Target, the PDZ domain of mouse phosphatidylinositol 3,4,5-trisphosphate-dependent Rac exchanger 1 protein: RLLIPPQEDDYGFDLEEKNKAVVVKSVQRGSLAEMAGLQAGRKIYSINEDLVFLRPFSEVETILNQFFCSRRPLRLLVA

Starting antibody Fv: VH: QVQLVQSGAEVKKPGASVKVSCKAFGYNFTESFIHWVRQAPGQGLEWVGWIFPNDGRTNYAQKFQGRVTMTRDTSISTAYMELSRLRSDDTAVYYCARRIVLSRSFDIWGQGTMVTVSS VL: DIQMTQSPSSVSASVGDRVTIACRASESIGKFLNWYQQRPGKAPQLLIYAADDLQSGVPSRFSGSGSGTDFTLTINSLQPEDFATYYCQQKDLYTWTFGGGTKLEIK

Folding the sequences together gives this model.
Amino acid sequence: RLLIPPQEDDYGFDLEEKNKAVVVKSVQRGSLAEMAGLQAGRKIYSINEDLVFLRPFSEVETILNQFFCSRRPLRLLVA
Amino acid sequence: QVQLVQSGAEVKKPGASVKVSCKAFGYNFTESFIHWVRQAPGQGLEWVGWIFPNDGRTNYAQKFQGRVTMTRDTSISTAYMELSRLRSDDTAVYYCARRIVLSRSFDIWGQGTMVTVSS
Amino acid sequence: DIQMTQSPSSVSASVGDRVTIACRASESIGKFLNWYQQRPGKAPQLLIYAADDLQSGVPSRFSGSGSGTDFTLTINSLQPEDFATYYCQQKDLYTWTFGGGTKLEIK
Repeated sequence: RLLIPPQEDDYGFDLEEKNKAVVVKSVQRGSLAEMAGLQAGRKIYSINEDLVFLRPFSEVETILNQFFCSRRPLRLLVA
Repeated sequence: QVQLVQSGAEVKKPGASVKVSCKAFGYNFTESFIHWVRQAPGQGLEWVGWIFPNDGRTNYAQKFQGRVTMTRDTSISTAYMELSRLRSDDTAVYYCARRIVLSRSFDIWGQGTMVTVSS
Repeated sequence: DIQMTQSPSSVSASVGDRVTIACRASESIGKFLNWYQQRPGKAPQLLIYAADDLQSGVPSRFSGSGSGTDFTLTINSLQPEDFATYYCQQKDLYTWTFGGGTKLEIK
């Protein structure tokens, strides 16, 4: 479980879909995401209590965009 | 269809200001960043700054601090870049470009606005 | 700030050739590297994002590779419409940086 504070211009990581899973593709060095302990290759199961692993990848991106616009921190459940 | 449409070419004298507009179509204007990038004749791309139309916050390249102001009008889905105290080396094509929050790439670009600064 | 160096500054090649152009970052940027094509008189267009992901609508003859500091854009089977200047681009924590460009000329 990771908590990433609200971000100024991007989250400091990007995602990809692998085998129907939501996976962290890259984490920017020096970002708040890296400081929170996020690592590339981790699967993401939930974001702010939304079970994103059950959703189409395009919906996950939409949800993240909405959290960013509302300036909500991200509470991630990863494996 | 997603696109960005910019205002027409401008000719200005040194010391003047210019304000370029960028109107967004086909997506939710307040959910993506608008970046401004310029290109002097025969030269490469230079980042000027961004605005986030959602709340109007901005970030400018240090070179332009104090001379550039980026604003938006969400009621007409339009972003603006104003550059003051123009000098001849500000002659360039000015592009606006969209960046969605989850990426670091500029996926939609405006057609560009030529700004010519001459005496 | 992170500097981006593209090489070569220009290259001439024939239709059908494989062309490789390089981009080097002054510090590791992971896979946070994008490529753009700019045809003469046109705005740039995104080709490749995240080092190796092809943008929708871009022909499969374009590919990207690399991570860390060294990245390449490859065009397999060069076509006449690929005459353009190619830019890499990255974002560090605070600033957005383009490479100096590589002009591709078709013989």

The site spans an acidic target loop (Glu8 to Asp10), a helix (Glu61 to Cys69), and strands and an adjoining loop that present Phe13, Asp14, Lys25 and Gln28. Binder residues are marked heavy or light and numbered sequentially along each chain, not by an antibody scheme. All structures and binding effects here are computed, not measured. Each trial builds on the reference, the best design so far.

## Trial 1: light Asp53Trp

Light Asp53Trp probably leaves the binder holding the target less tightly, as modelled, and is dropped. A salt bridge to target Lys25 gives way to packing against Lys25 and Glu16, and heavy Arg104 loses hold of target Gln28. A small polar partner may suit this lysine better than a bulky ring.

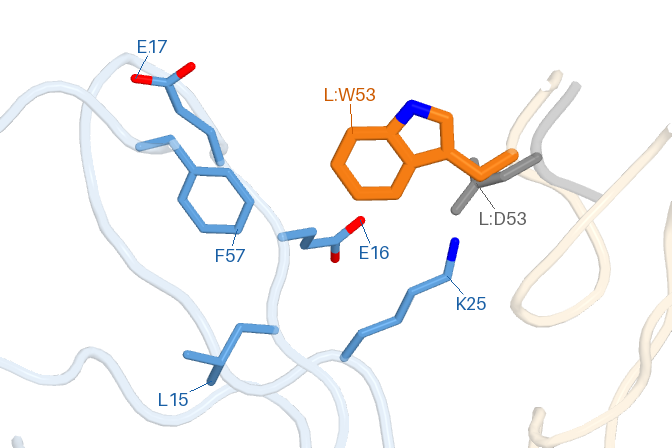
Light Asp53Trp, with the old side chain gray, the new one orange, and target residues including Glu16 and Lys25 blue. Each close-up shows one of several predicted models, with close polar atoms joined by dashes; the text goes by what most predictions agree on, which may be fewer bonds.

## Trial 2: heavy Leu102Val, light Asp92Ser

Heavy Leu102Val with light Asp92Ser appears beneficial to predicted binding, and both enter the reference. The shorter valine loses target Tyr11 but still rests against Glu61 and Leu64, while the serine keeps the backbone hydrogen bond to target Gln28. Heavy Arg104 gains a salt bridge to target Asp14, and heavy Glu31 a backbone hydrogen bond to target Asn65. The binder may settle better, though neither mutation can be credited alone.

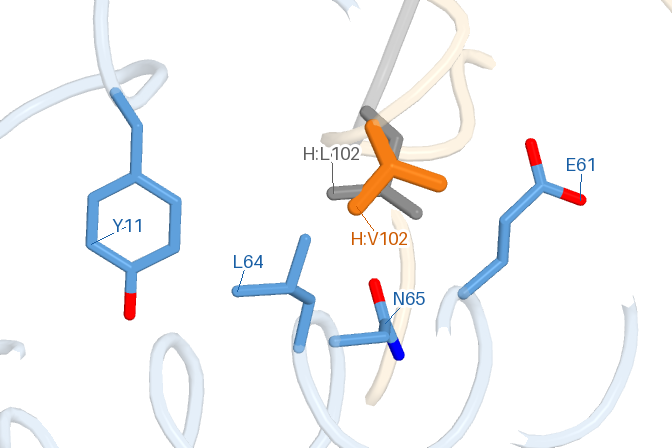
Heavy Leu102Val with target Tyr11, Glu61, Leu64 and Asn65.

## Trial 3: heavy Arg99Lys

The computed effect of heavy Arg99Lys on binding is about neutral, so the reference stands. Both residues hydrogen-bond to the backbone of target Asp9, suggesting that either positive donor serves.

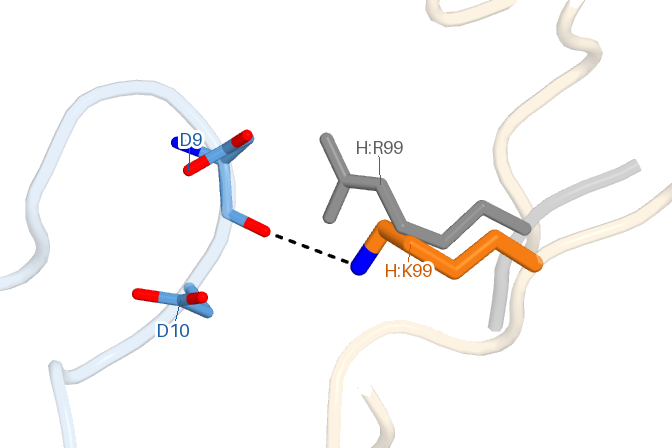
Heavy Arg99Lys with target Asp9 and Asp10.

## Trial 4: heavy Phe33Tyr, light Asp52Ala

Following heavy Phe33Tyr and light Asp52Ala, the target is expected to be bound far worse than by the reference, and neither is kept. Tyrosine preserves the packing against target Asp9 and Phe68 and adds a hydrogen bond to the Glu8 backbone. Alanine gives up the salt bridge to target Lys25. That loss, a poorly accommodated hydroxyl, or both could be responsible.

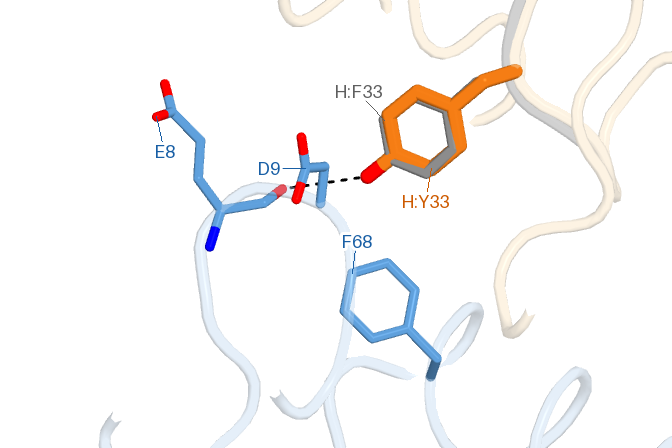
Heavy Phe33Tyr with target Glu8, Asp9 and Phe68.

## Trial 5: light Asp53Asn

Light Asp53Asn is predicted to leave binding about as tight, and is not adopted. A hydrogen bond replaces the salt bridge to target Lys25, so an uncharged polar contact seems sufficient here.

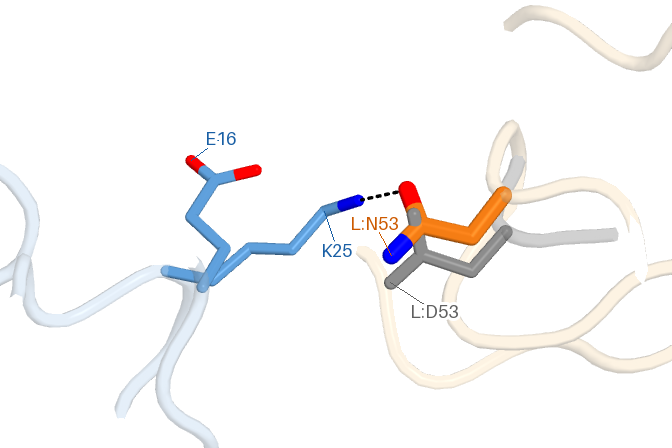
Light Asp53Asn with target Glu16 and Lys25.

## Trial 6: heavy Val102Gly

Heavy Val102Gly appears highly detrimental to modelled binding, so valine stays. Valine sits against target Glu61 and Leu64, whereas glycine only grazes Phe13 and Asp14. Heavy Arg104 also trades target Gln28 for Phe13. Removing the side chain probably leaves a gap at the helix and may loosen the binder's loop.

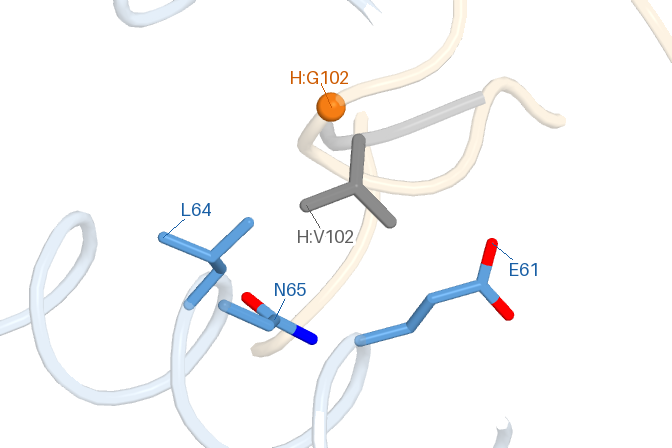
Heavy Val102Gly with target Glu61, Leu64 and Asn65.

## Trial 7: light Ser92Asn

The predicted effect of light Ser92Asn is roughly neutral, and serine remains. The hydrogen bond to target Gln28 survives, plausibly because it comes from the binder's backbone.

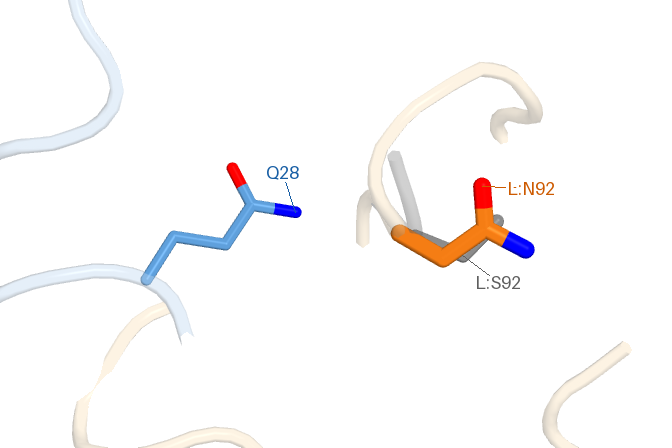
Light Ser92Asn with target Gln28.

## Trial 8: heavy Glu31Asp

After heavy Glu31Asp, the target is expected to be bound about as well as by the reference, which is unchanged. The shorter acid keeps the backbone hydrogen bond to target Asn65 but no longer reaches Cys69, a contact that seems to matter little.

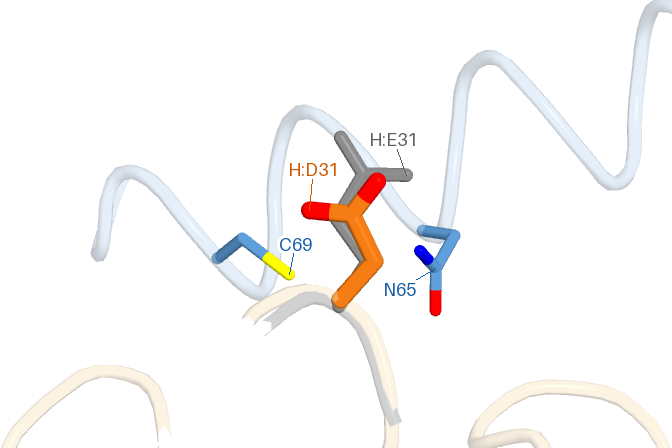
Heavy Glu31Asp with target Asn65 and Cys69.

## Trial 9: heavy Arg104His

Heavy Arg104His probably tightens binding, as computed, and joins the reference. Arginine forms salt bridges with target Asp10 and Asp14 and a hydrogen bond with Gln28. Histidine lets go of Gln28, hydrogen-bonds to both aspartates and still lies against Asp10, while heavy Val102 gains packing with target Asn65. A compact donor may fit between these acids better than a long charged one.

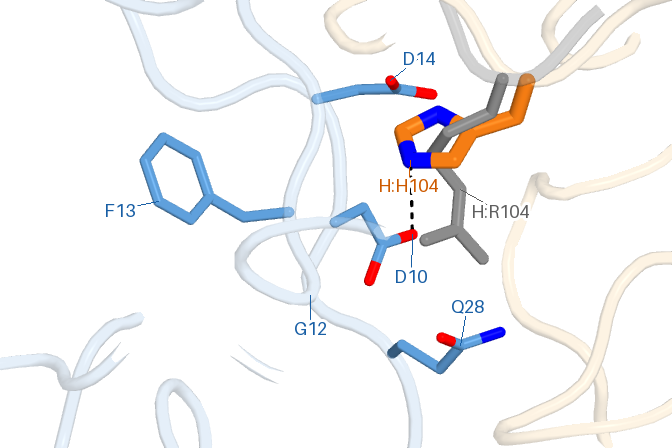
Heavy Arg104His with target residues including Asp10, Asp14 and Gln28.

## Trial 10: heavy Ser103Arg

Heavy Ser103Arg appears to benefit predicted binding and is carried forward. Serine has no lasting contact with the target, whereas arginine reaches target Glu61. The new salt bridge likely explains the gain, even though light Asp53 now lies near the like-charged target Glu16.

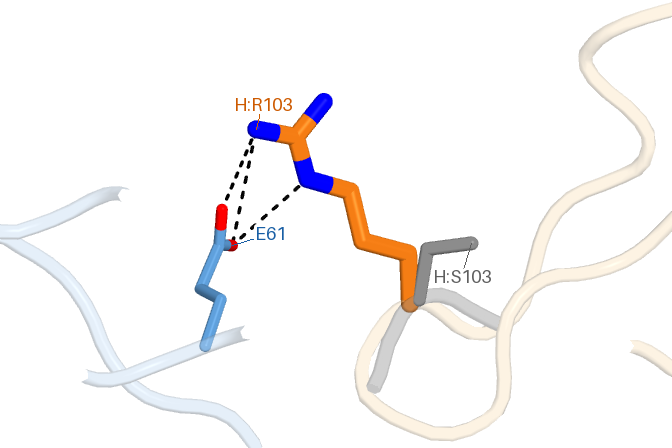
Heavy Ser103Arg with target Glu61.

## Trial 11: heavy Phe33Ala, heavy His104Pro

The modelled effect of heavy Phe33Ala with heavy His104Pro is negative, and both are discarded. Alanine loses the ring's packing against target Asp9 and Phe68. Proline, which cannot donate hydrogen bonds, merely brushes target Asp10 and Asp14. Heavy Glu31 also shifts from target Asn65 and Cys69 to Gln66. Either mutation could account for the decline.

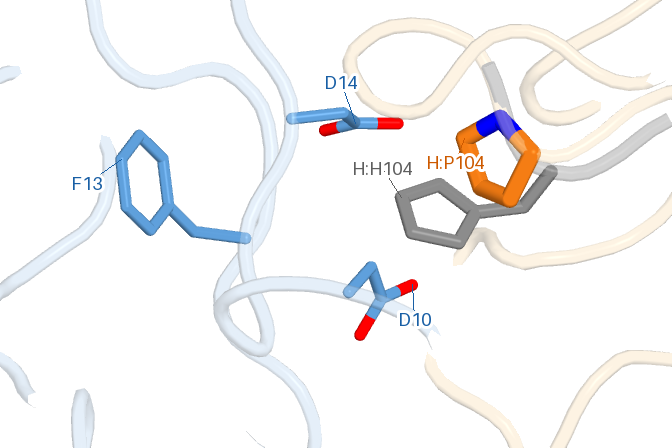
Heavy His104Pro with target Asp10, Phe13 and Asp14.

## Trial 12: heavy Arg103Lys, light Ser92Arg

Following heavy Arg103Lys and light Ser92Arg, predicted binding roughly matches the reference, which stays. Lysine maintains the salt bridge to target Glu61. Light Arg92 loses the backbone hydrogen bond to target Gln28 and approaches the like-charged Arg29. The contacts do not explain why this carries no evident net cost.

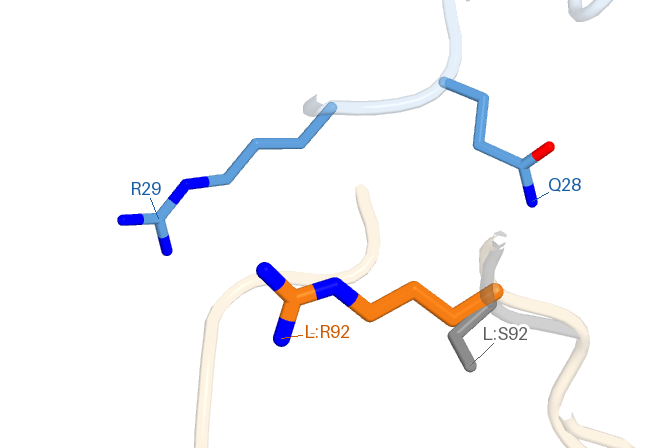
Light Ser92Arg with target Gln28 and Arg29.

## Trial 13: light Asp52Asn

Light Asp52Asn probably leaves the binder holding about as tightly, by prediction, and is not retained. Its salt bridge to target Lys25 becomes a hydrogen bond, which may suffice while light Asp53 still supplies a charge.

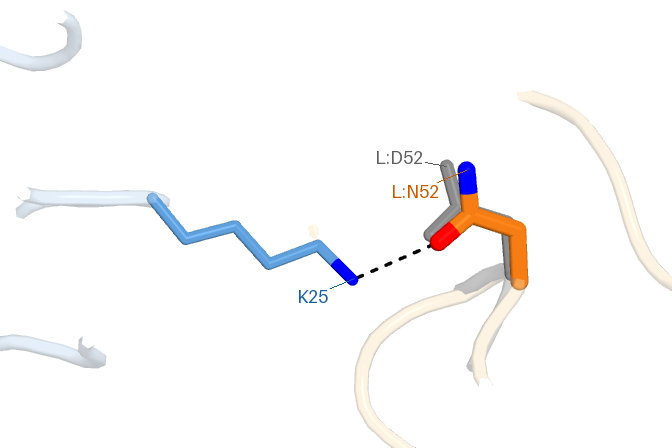
Light Asp52Asn with target Lys25.

## Trial 14: heavy Val101Asn

Heavy Val101Asn appears largely inconsequential for computed binding, so the reference holds. Both residues touch and hydrogen-bond to target Asn65, but asparagine loses Phe68. Hydrogen bonds elsewhere to target Asp9, Asp14 and Gln28 also disappear, while heavy His104 gains packing against target Asp14. These changes do not readily explain the even outcome.

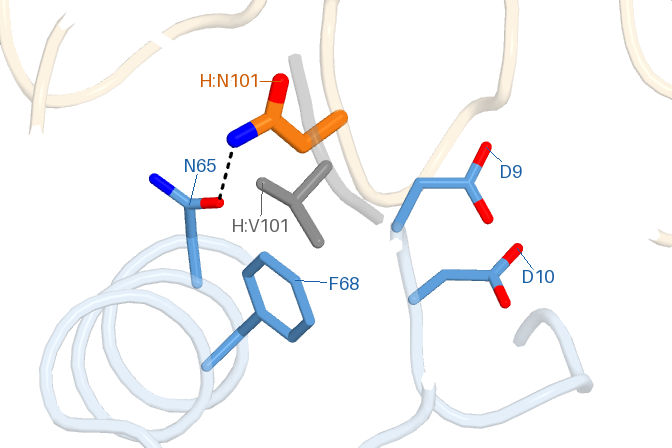
Heavy Val101Asn with target Asp9, Asp10, Asn65 and Phe68.

## Trial 15: heavy Val102Gly, light Ser92Asp

The expected effect of heavy Val102Gly with light Ser92Asp on binding is negative, and neither is kept. Glycine again abandons target Glu61 and Leu64, and aspartate only skims Gln28, without the backbone hydrogen bond. Heavy Trp50 and Val101 lose hydrogen bonds to target Asp9 and Asn65, respectively. Trial 6 points to glycine as a likely cause, but the aspartate's share is unknown.

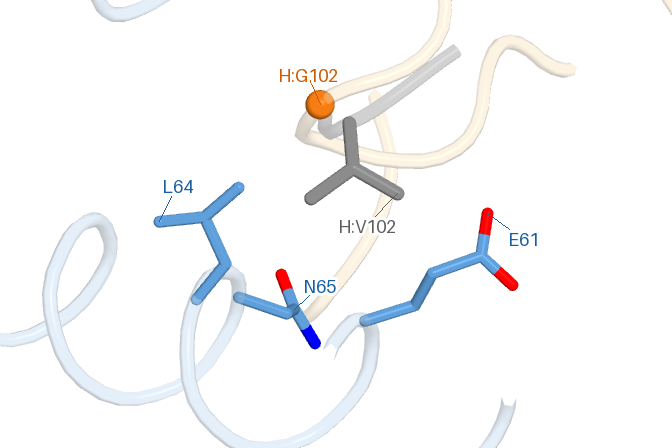
Heavy Val102Gly with target Glu61, Leu64 and Asn65.

## What the target wants

The best design comes from trial 10 and is predicted to bind far better than the start. It carries heavy Leu102Val, Ser103Arg and Arg104His, plus light Asp92Ser.

Final design: VH: QVQLVQSGAEVKKPGASVKVSCKAFGYNFTESFIHWVRQAPGQGLEWVGWIFPNDGRTNYAQKFQGRVTMTRDTSISTAYMELSRLRSDDTAVYYCARRIVVRHSFDIWGQGTMVTVSS VL: DIQMTQSPSSVSASVGDRVTIACRASESIGKFLNWYQQRPGKAPQLLIYAADDLQSGVPSRFSGSGSGTDFTLTINSLQPEDFATYYCQQKSLYTWTFGGGTKLEIK

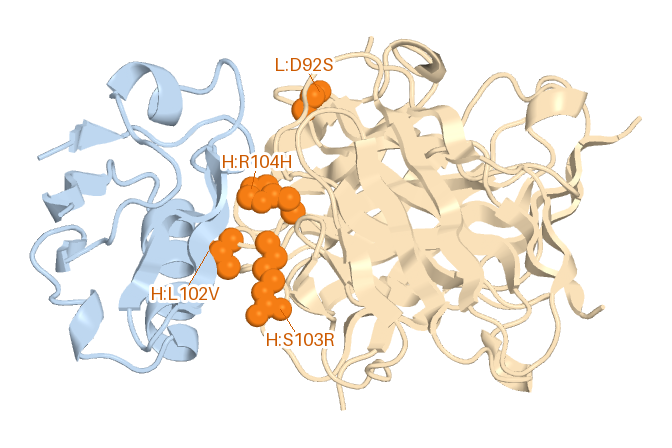
The final complex, with the target pale blue, the binder pale orange and side chains that differ from the start as orange spheres.

The predictions favor a heavy CDR3 with a compact hydrophobic residue at 102 against target Glu61 and Leu64, a long positive one at 103 for Glu61, and histidine at 104 for Asp10 and Asp14. They also favor small polar partners for target Lys25 at light 52 and 53, where either aspartate can singly become asparagine. Light 92 accepts serine or asparagine about equally.

Heavy Phe33 spans target Asp9 and Phe68 and seems best retained, although it changes only alongside other mutations. Heavy Trp50 and light Lys91 at the acidic loop, and light Phe32 across the strands, also carry the modelled interface but are untested. The predictions argue against glycine at heavy 102 and tryptophan at light 53, and, on paired evidence only, against alanine at light 52 and proline at heavy 104.